Q: What are the two sequences?

A: The target, a tail terminator protein: MSARHFIYGSMVEDSELLELVGELNPRIFAKKTMTSSKEIHPFIVYKLGNETLEVANEEWEASRQFFQIWVHDYHDSDTGDYETIDKVIERLRKIFYLKNSKEEGVWITNWVETSQDLNDDTLNTLFKYVRFQLIRRAQ

The starting binder, a nanobody numbered sequentially along its chain: QVQLQESGGGLVQPGGSLRLSCAASGSISDFYLVGWYRQAPGKQREPVAISTRGGRTNYAEPVKGRFTISRDNAQNKVYLQMNSLKPEDTAVYYCWLRSDDSPSESWGQGTQVTVSS

This is the structural model for those sequences.
């Protein structure tokens, strides 16, 4: 059981998110890799942050861990916009709205922040990120 | 690396059925996405069907209602039941998985399906 499996599974099991990032090959990645296909967007990259102790007692421990999701969209002109990115982020906020899982031991997820409009000159993308936290049983 | 081997292809008349099987060398229960692609002569490889660990399935529009993907995590196999086959379904069919730890994809060697009268 892992937080990574919970995060990825929550995204790929969501049909509305898959309509945005690919129903037959969802563009959701745990790390960025170079690709030759510039026509495949939008795409999602996610990373987990440090896991820290949240609470402990004689029976169990719970940890807190942030995770961050970047949503990129390719554009080949100066007129690109964030409409599709915002739709993806809105869906991600619904997916992780107070989400729990007994199987992965996740008690709750919370939205923390959404970024301003950003761009990546190396990837030639517009992007935004959204940050959540999760609290789960550590053992 | 998980290795994949497809079987069950062959020559079939239009309207016929085939069941493709994909055997994995390791546990497929660790992969959230398993699926099938196909490549017709002179065309790019295209996705046909996927199955998620949670049981969701998605199909390419041309095969909806005719093809059914399933997975057997206990036996480490993925299946594609193909009914009402058409000449347009003629292709090499590839089994495919993607790990949640990496964007890396694992592919089988492919099995030929030929639909011809």
């Amino acid at each position: 059981m892992s937080a990574r499996h919970f995060i990825y599974g929550s995204m790929v099991e969501d049909s509305e998110l898959l309509e945005l990032v690919g129903e037959l090959n969802p563009r959701i990645f745990a790390k960025k890799t170079m690709t030759s296909s510039k026509e495949i967007h939008p795409f999602i990259v996610y990373k987990l942050g440090n896991e820290t102790l949240e609470v402990a007692n004689e029976e169990w421990e719970a940890s807190r861990q942030f995770f961050q999701i970047w949503v990129h969209d390719y554009h080949d002109s100066d007129t690109g916009d964030y409409e599709t990115i915002d739709k993806v982020i809105e869906r991600l906020r619904k997916i992780f709205y107070l989400k729990n899982s007994k199987e992965e031991g996740v008690w709750i997820t919370n939205w923390v922040e959404t970024s301003q409009d950003l761009n990546d000159d190396t990837l030639n993308t517009l992007f935004k990120y959204v940050r959540f936290q999760l609290i789960r049983r550590a053992q | 690396q998980v290795q994949l081997q497809e079987s069950g292809g062959g020559l079939v008349q239009p309207g016929g059925s085939l069941r493709l099987s994909c055997a994995a060398s390791g546990s497929i229960s660790d992969f959230y996405l398993v699926g099938w692609y196909r490549q017709a002569p002179g065309k790019q490889r295209e996705p046909v069907a996927i199955s998620t660990r949670g049981g969701r399935t998605n199909y390419a529009e041309p095969v909806k209602g005719r093809f059914t993907i399933s997975r057997d995590n206990a036996q480490n196999k993925v299946y594609l039941q193909m009914n009402s086959l058409k000449p347009e379904d003629t292709a090499v069919y590839y089994c495919w998985l993607r790990s949640d730890d990496s964007p890396s994809e694992s592919w089988g060697q492919g099995t030929q399906v030929t639909v011809s009268s």

Q: Where do they meet?

A: The site includes a helical stretch of the target, with H5, Y8, G9, V12 and E13, and a loop from E23 to F29. The binder faces it with all three CDRs and some framework. Every structure and binding effect here is a computational prediction, not a measurement.

Q: The first round edits the binder with D101N, in CDR3, where the aspartate grazes target R4 and A30. What does that do to the predicted interaction?

A: Nothing notable; it holds. Asparagine grazes the same residues, so the charge seems to matter little. The starting design remains the incumbent, the best so far.

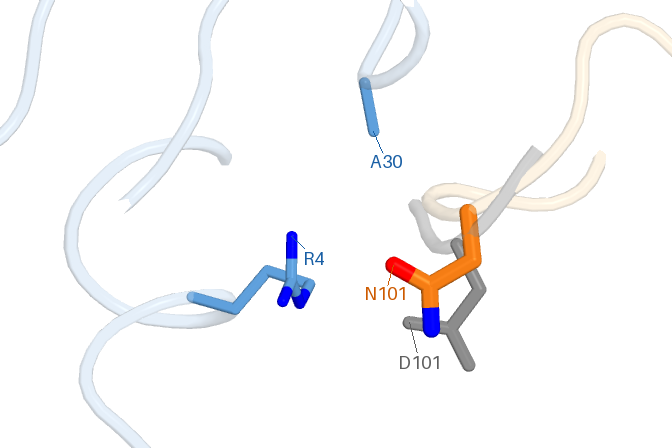
D101N beside target R4 and A30, with the old side chain gray, the new one orange and target residues blue. These views use one predicted model apiece and draw its polar contacts as dashes; a bond that most other predictions lack is treated as absent in the text.

Q: I50A shortens a CDR2 residue resting on target L24. What is the predicted change?

A: None. Alanine still reaches L24, so isoleucine's extra bulk appears dispensable. The incumbent stays.

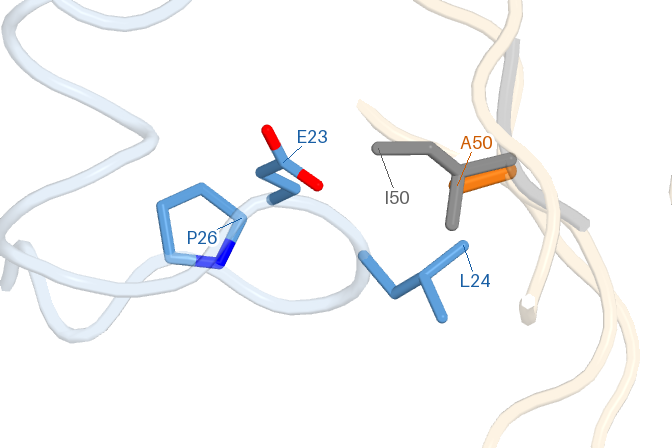
I50A with target E23, L24 and P26.

Q: Next come G54S in CDR2 and D100P in CDR3. G54's backbone hydrogen-bonds to target E13; D100 bonds to target H5 and Y46 and lies against Y8. How does affinity respond?

A: Predicted affinity increases, and both edits carry forward. S54 adds a side-chain bond to E13, while P100 gives up the hydrogen bonds and sits against H5 and Y8. Proline may also stiffen the loop, but neither edit can be credited alone.

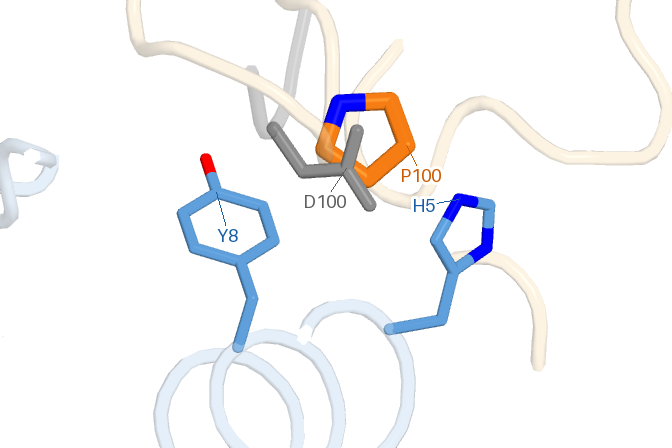
D100P with target H5 and Y8.

Q: In CDR1, Y32 covers target H5, Y8, G9 and V12 and hydrogen-bonds to E104. Would Y32H make the binder better?

A: Probably, yes, by the prediction, and it joins the incumbent. Histidine loses the E104 bond but keeps the packing and bonds to both backbone and side chain of target H5. A smaller ring with polar nitrogens may fit this helix better.

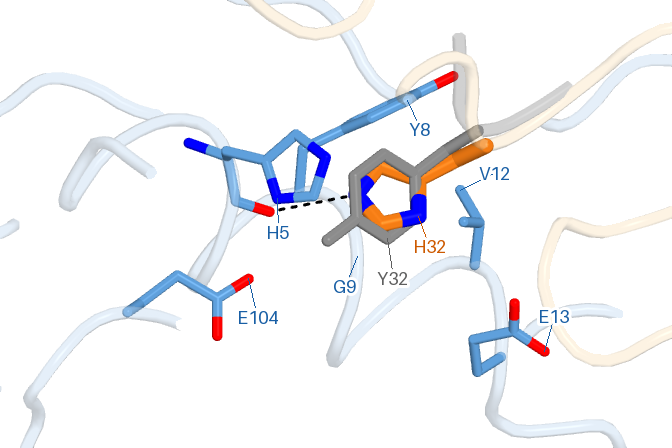
Y32H with target H5, Y8, G9, V12, E13 and E104.

Q: S102 in CDR3 has no lasting contact with the target. Could S102P boost binding?

A: No, predicted binding stays level. Proline finds no partner either, and any stiffening brings no evident benefit. The edit is dropped.

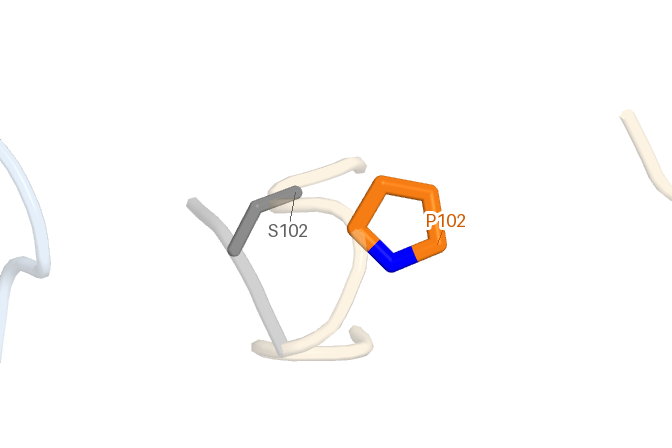
S102P, with the old binder laid onto the new pose and no target residue close enough to draw.

Q: H32Y and S102M come together. H32 bonds to target H5 and lines that helix, while S102 is free of the target. What happens to the interaction?

A: It loosens in the prediction, so the incumbent stands. Tyrosine packs along the helix and reaches target M1, but lacks the H5 bonds; methionine makes no steady contact. Given the earlier Y32H result, the reversal is the likelier cause.

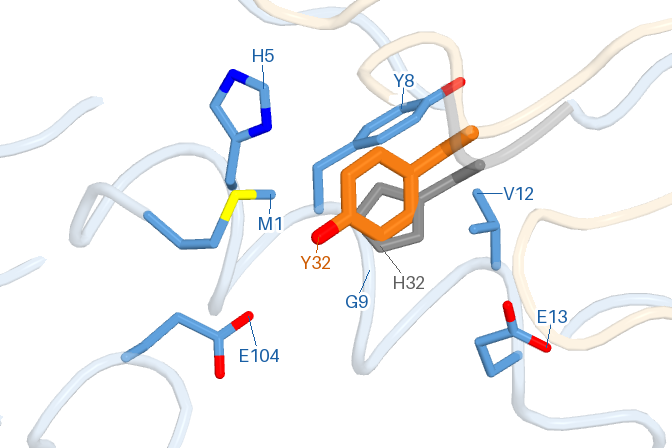
H32Y with target M1, H5, Y8, G9, V12, E13 and E104.

Q: Now R53K and N58L, both in CDR2. R53 forms a salt bridge with target E103, touches H5 and bonds to E13 through its backbone. N58 lies against target E23 and bonds to its backbone. A verdict on the predicted consequence?

A: Decline. Lysine retains only the E13 bond, and leucine merely brushes target L18, E23 and L24. Either loss of polar contact could be responsible, and neither edit is kept.

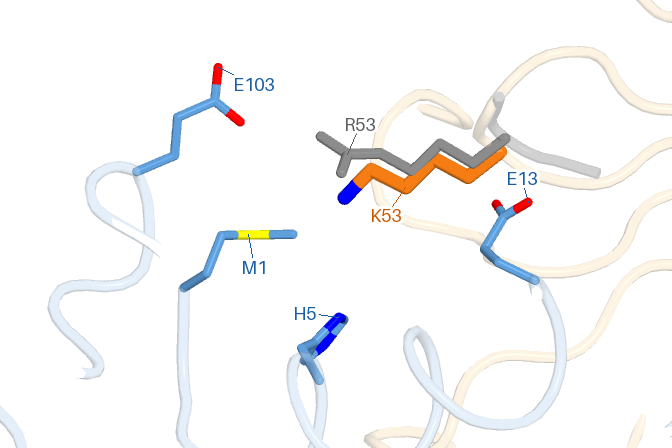
R53K with target M1, H5, E13 and E103.

Q: Y59 in CDR2 just skims target L24. How does Y59H affect affinity?

A: There is no discernible effect on predicted affinity. Histidine skims L24 too, suggesting a peripheral position. The incumbent is unchanged.

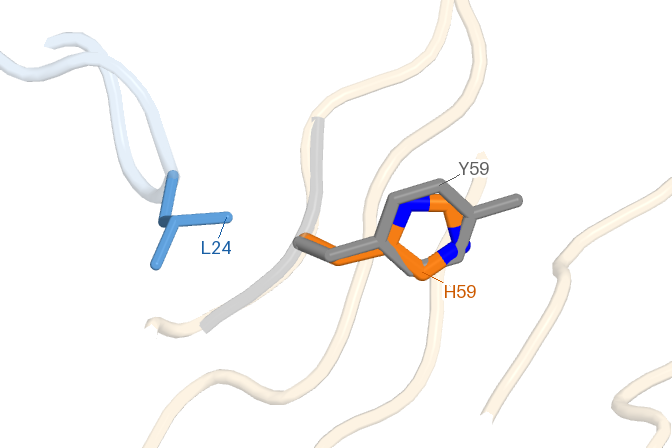
Y59H with target L24.

Q: N58V on its own replaces the asparagine bonded to the backbone of target E23. Would that make a better binder?

A: Probably not; it looks worse in the prediction and is discarded. Valine rests against target E23 and L24 but, like leucine, has no side-chain group for hydrogen bonding. Nonpolar contact apparently cannot replace that bond.

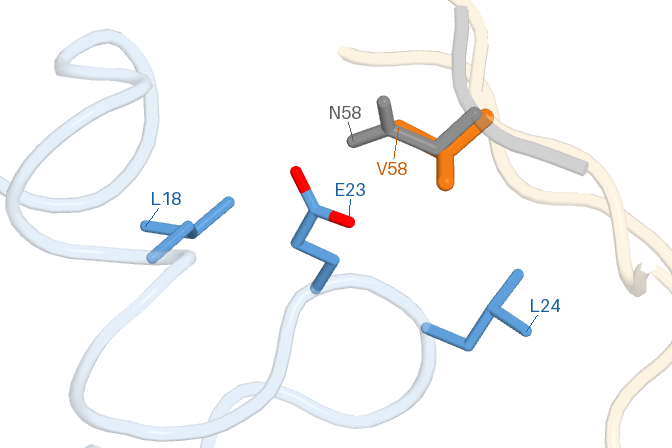
N58V with target L18, E23 and L24.

Q: S99 in CDR3 makes no steady contact with the target. Could S99G strengthen binding?

A: Yes, it is predicted to, and it enters the incumbent. Glycine only grazes target Y8, but the neighboring binder P100 now settles against target R4 and H5. Binder D30 and H32 each lose a hydrogen bond to H5, so contacts alone don't explain the gain. Glycine may let the loop adopt a more comfortable shape.

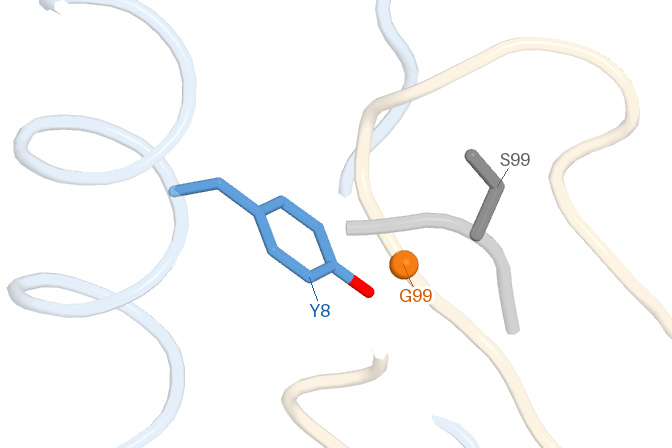
S99G with target Y8.

Q: S54 bonds to target E13 through both backbone and hydroxyl. What does S54A do to the interaction?

A: The modelled interaction holds. Alanine keeps just the backbone bond, so the hydroxyl seems optional. The incumbent retains serine.

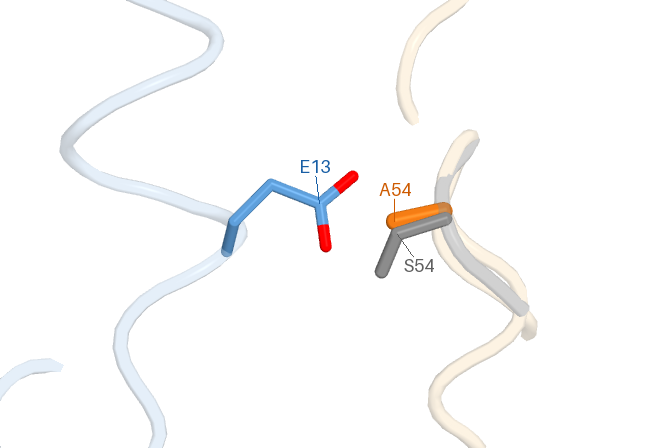
S54A with target E13.

Q: F31Y alters a CDR1 residue with no stable target contact. The predicted change?

A: None. Tyrosine's added hydroxyl finds no steady partner on the target, and the edit is left behind.

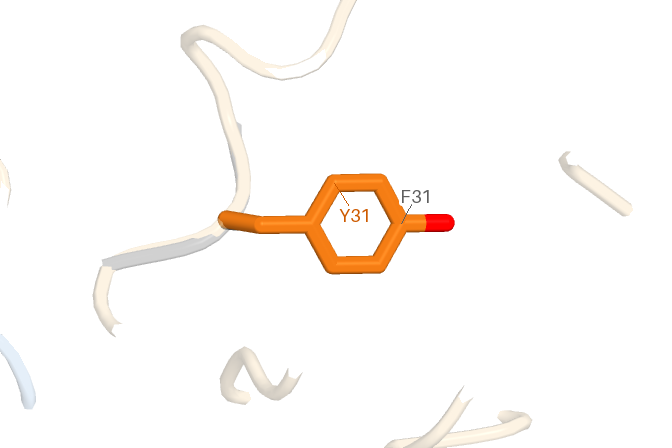
F31Y, with no target residue near enough to draw.

Q: S54R puts a positive charge where serine bonds to target E13. What is the effect on affinity?

A: Nothing discernible is predicted. Arginine keeps the backbone bond and lies against E13 without forming a salt bridge, which may be why its charge adds nothing. Serine stays.

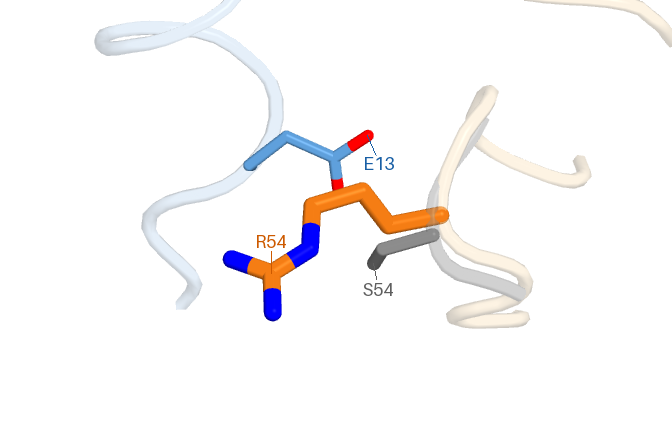
S54R with target E13.

Q: R53K now comes with G99R. R53 bridges to target E103 and bonds to E13, while G99 grazes target Y8. Would the pair improve the binder?

A: Probably not; the prediction is far worse, and both are rejected. Lysine keeps both contacts this time, whereas R99 finds no steady partner. Binder R98 loses its bonds to target Y8 and I28, and P100 leaves target R4. That points to a bulky residue at 99 disturbing CDR3, though the edits are not separated.

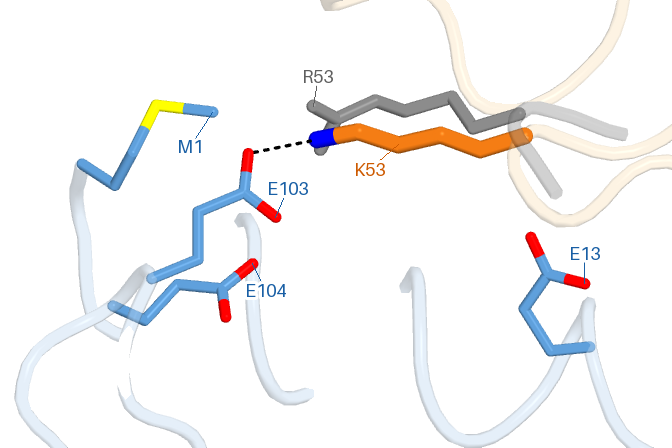
R53K with target M1, E13, E103 and E104.

Q: F31Y is paired with D101E. F31 has no steady contact, and D101 by now touches and hydrogen-bonds to target H5. Could these boost binding?

A: No, binding is expected to stay level. Glutamate reproduces the H5 contacts, so either acid seems to serve, and Y31 again stays off the target. Neither carries forward.

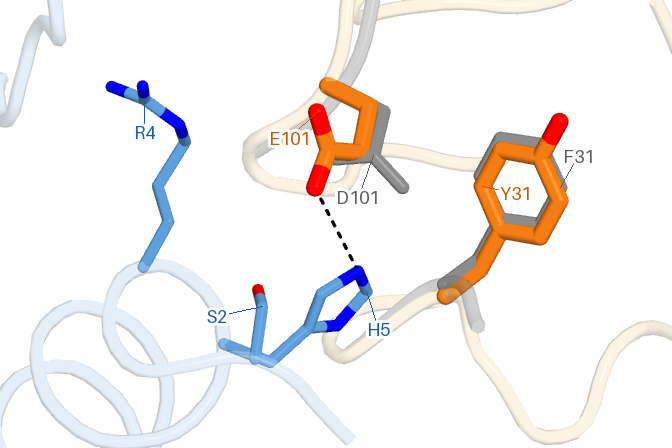
D101E and F31Y with target S2, R4 and H5.

Q: R53Y alone replaces the arginine that pairs with target E103 and bonds to E13. What does it do to the interaction?

A: The predicted interaction loosens, so arginine stays. Tyrosine preserves the backbone bond to E13 but cannot form the salt bridge, a plausible cause. Contacts also shift in CDR3, where binder R98 loses its bonds to target Y8 and I28.

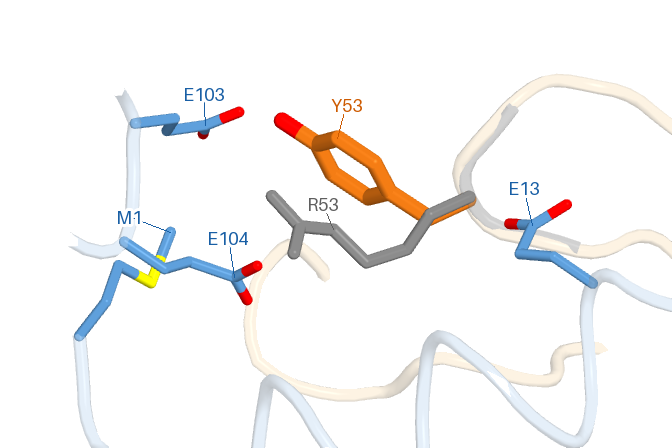
R53Y with target M1, E13, E103 and E104.

Q: S54D swaps the serine bonded to target E13 for aspartate. How would you sum up the predicted consequence?

A: Steep decline. Aspartate puts a negative charge beside E13, and binder positions 52, 53 and 54 all lose their hydrogen bonds to it. Since alanine and arginine are tolerated, charge repulsion is the likely reason. The incumbent stands.

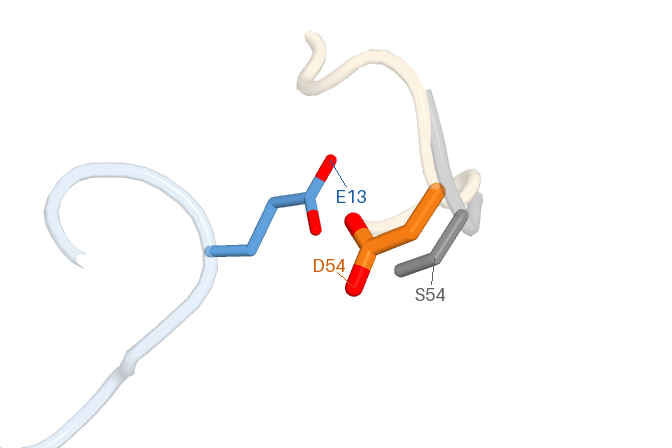
S54D with target E13.

Q: R98 in CDR3 hydrogen-bonds to target Y8 and N25 and to the backbone of P26 and I28. How does R98G affect affinity?

A: Predicted affinity decreases, and the edit is not kept. Glycine makes no steady contact; binder Y37 also loses target N25, and binder D101 loses target H5. Arginine's long, donor-rich side chain probably ties the target's helix and loop to the binder together.

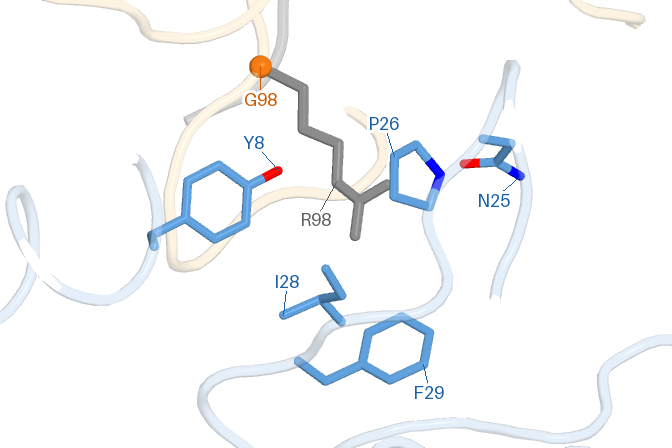
R98G with target Y8, N25, P26, I28 and F29.

Q: Which design is best overall?

A: The one carrying Y32H, G54S, S99G and D100P. It is predicted to bind far better than the start, with a confidently modelled interface.

Its sequence: QVQLQESGGGLVQPGGSLRLSCAASGSISDFHLVGWYRQAPGKQREPVAISTRSGRTNYAEPVKGRFTISRDNAQNKVYLQMNSLKPEDTAVYYCWLRGPDSPSESWGQGTQVTVSS

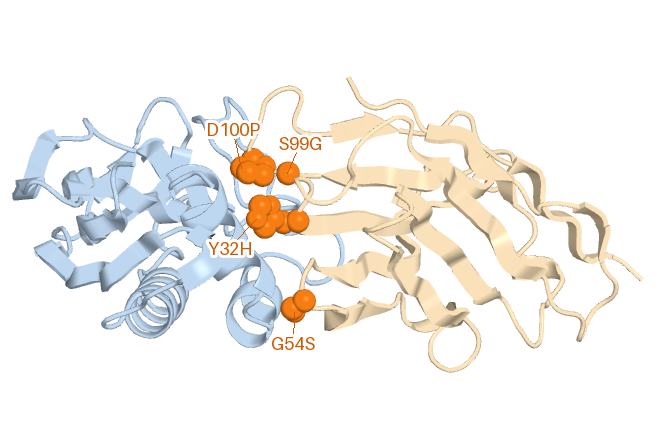
The whole final complex, with the target pale blue, the binder pale orange and side chains that differ from the start as orange spheres.

Q: What does this target want from a binder?

A: Along the target's H5 to V12 helix, the predictions favor histidine over tyrosine at binder position 32, and glycine at 99. They also favor the design with proline at 100, although that edit arrives together with G54S.

At the target's acidic residues, they favor binder positions 52 to 54 hydrogen-bonding to E13, largely through backbone, and a positive side chain at 53 reaching E103. Arginine is the safest choice there, since lysine appears only in paired edits that fare worse. Position 54 accepts serine, alanine or arginine.

At the target's loop, they favor hydrogen-bond donors: arginine at binder position 98 for N25 and exposed backbone, and asparagine at 58 for the backbone of E23. Binder L33, Y37 and P47 also contact this loop but are never varied, while positions 31, 50, 59, 101 and 102 tolerate the single edits tried.

The predictions argue against an acid at binder position 54, a nonpolar side chain at 58, losing the charge at 53, stripping the side chain from 98 and, less certainly, bulk at 99.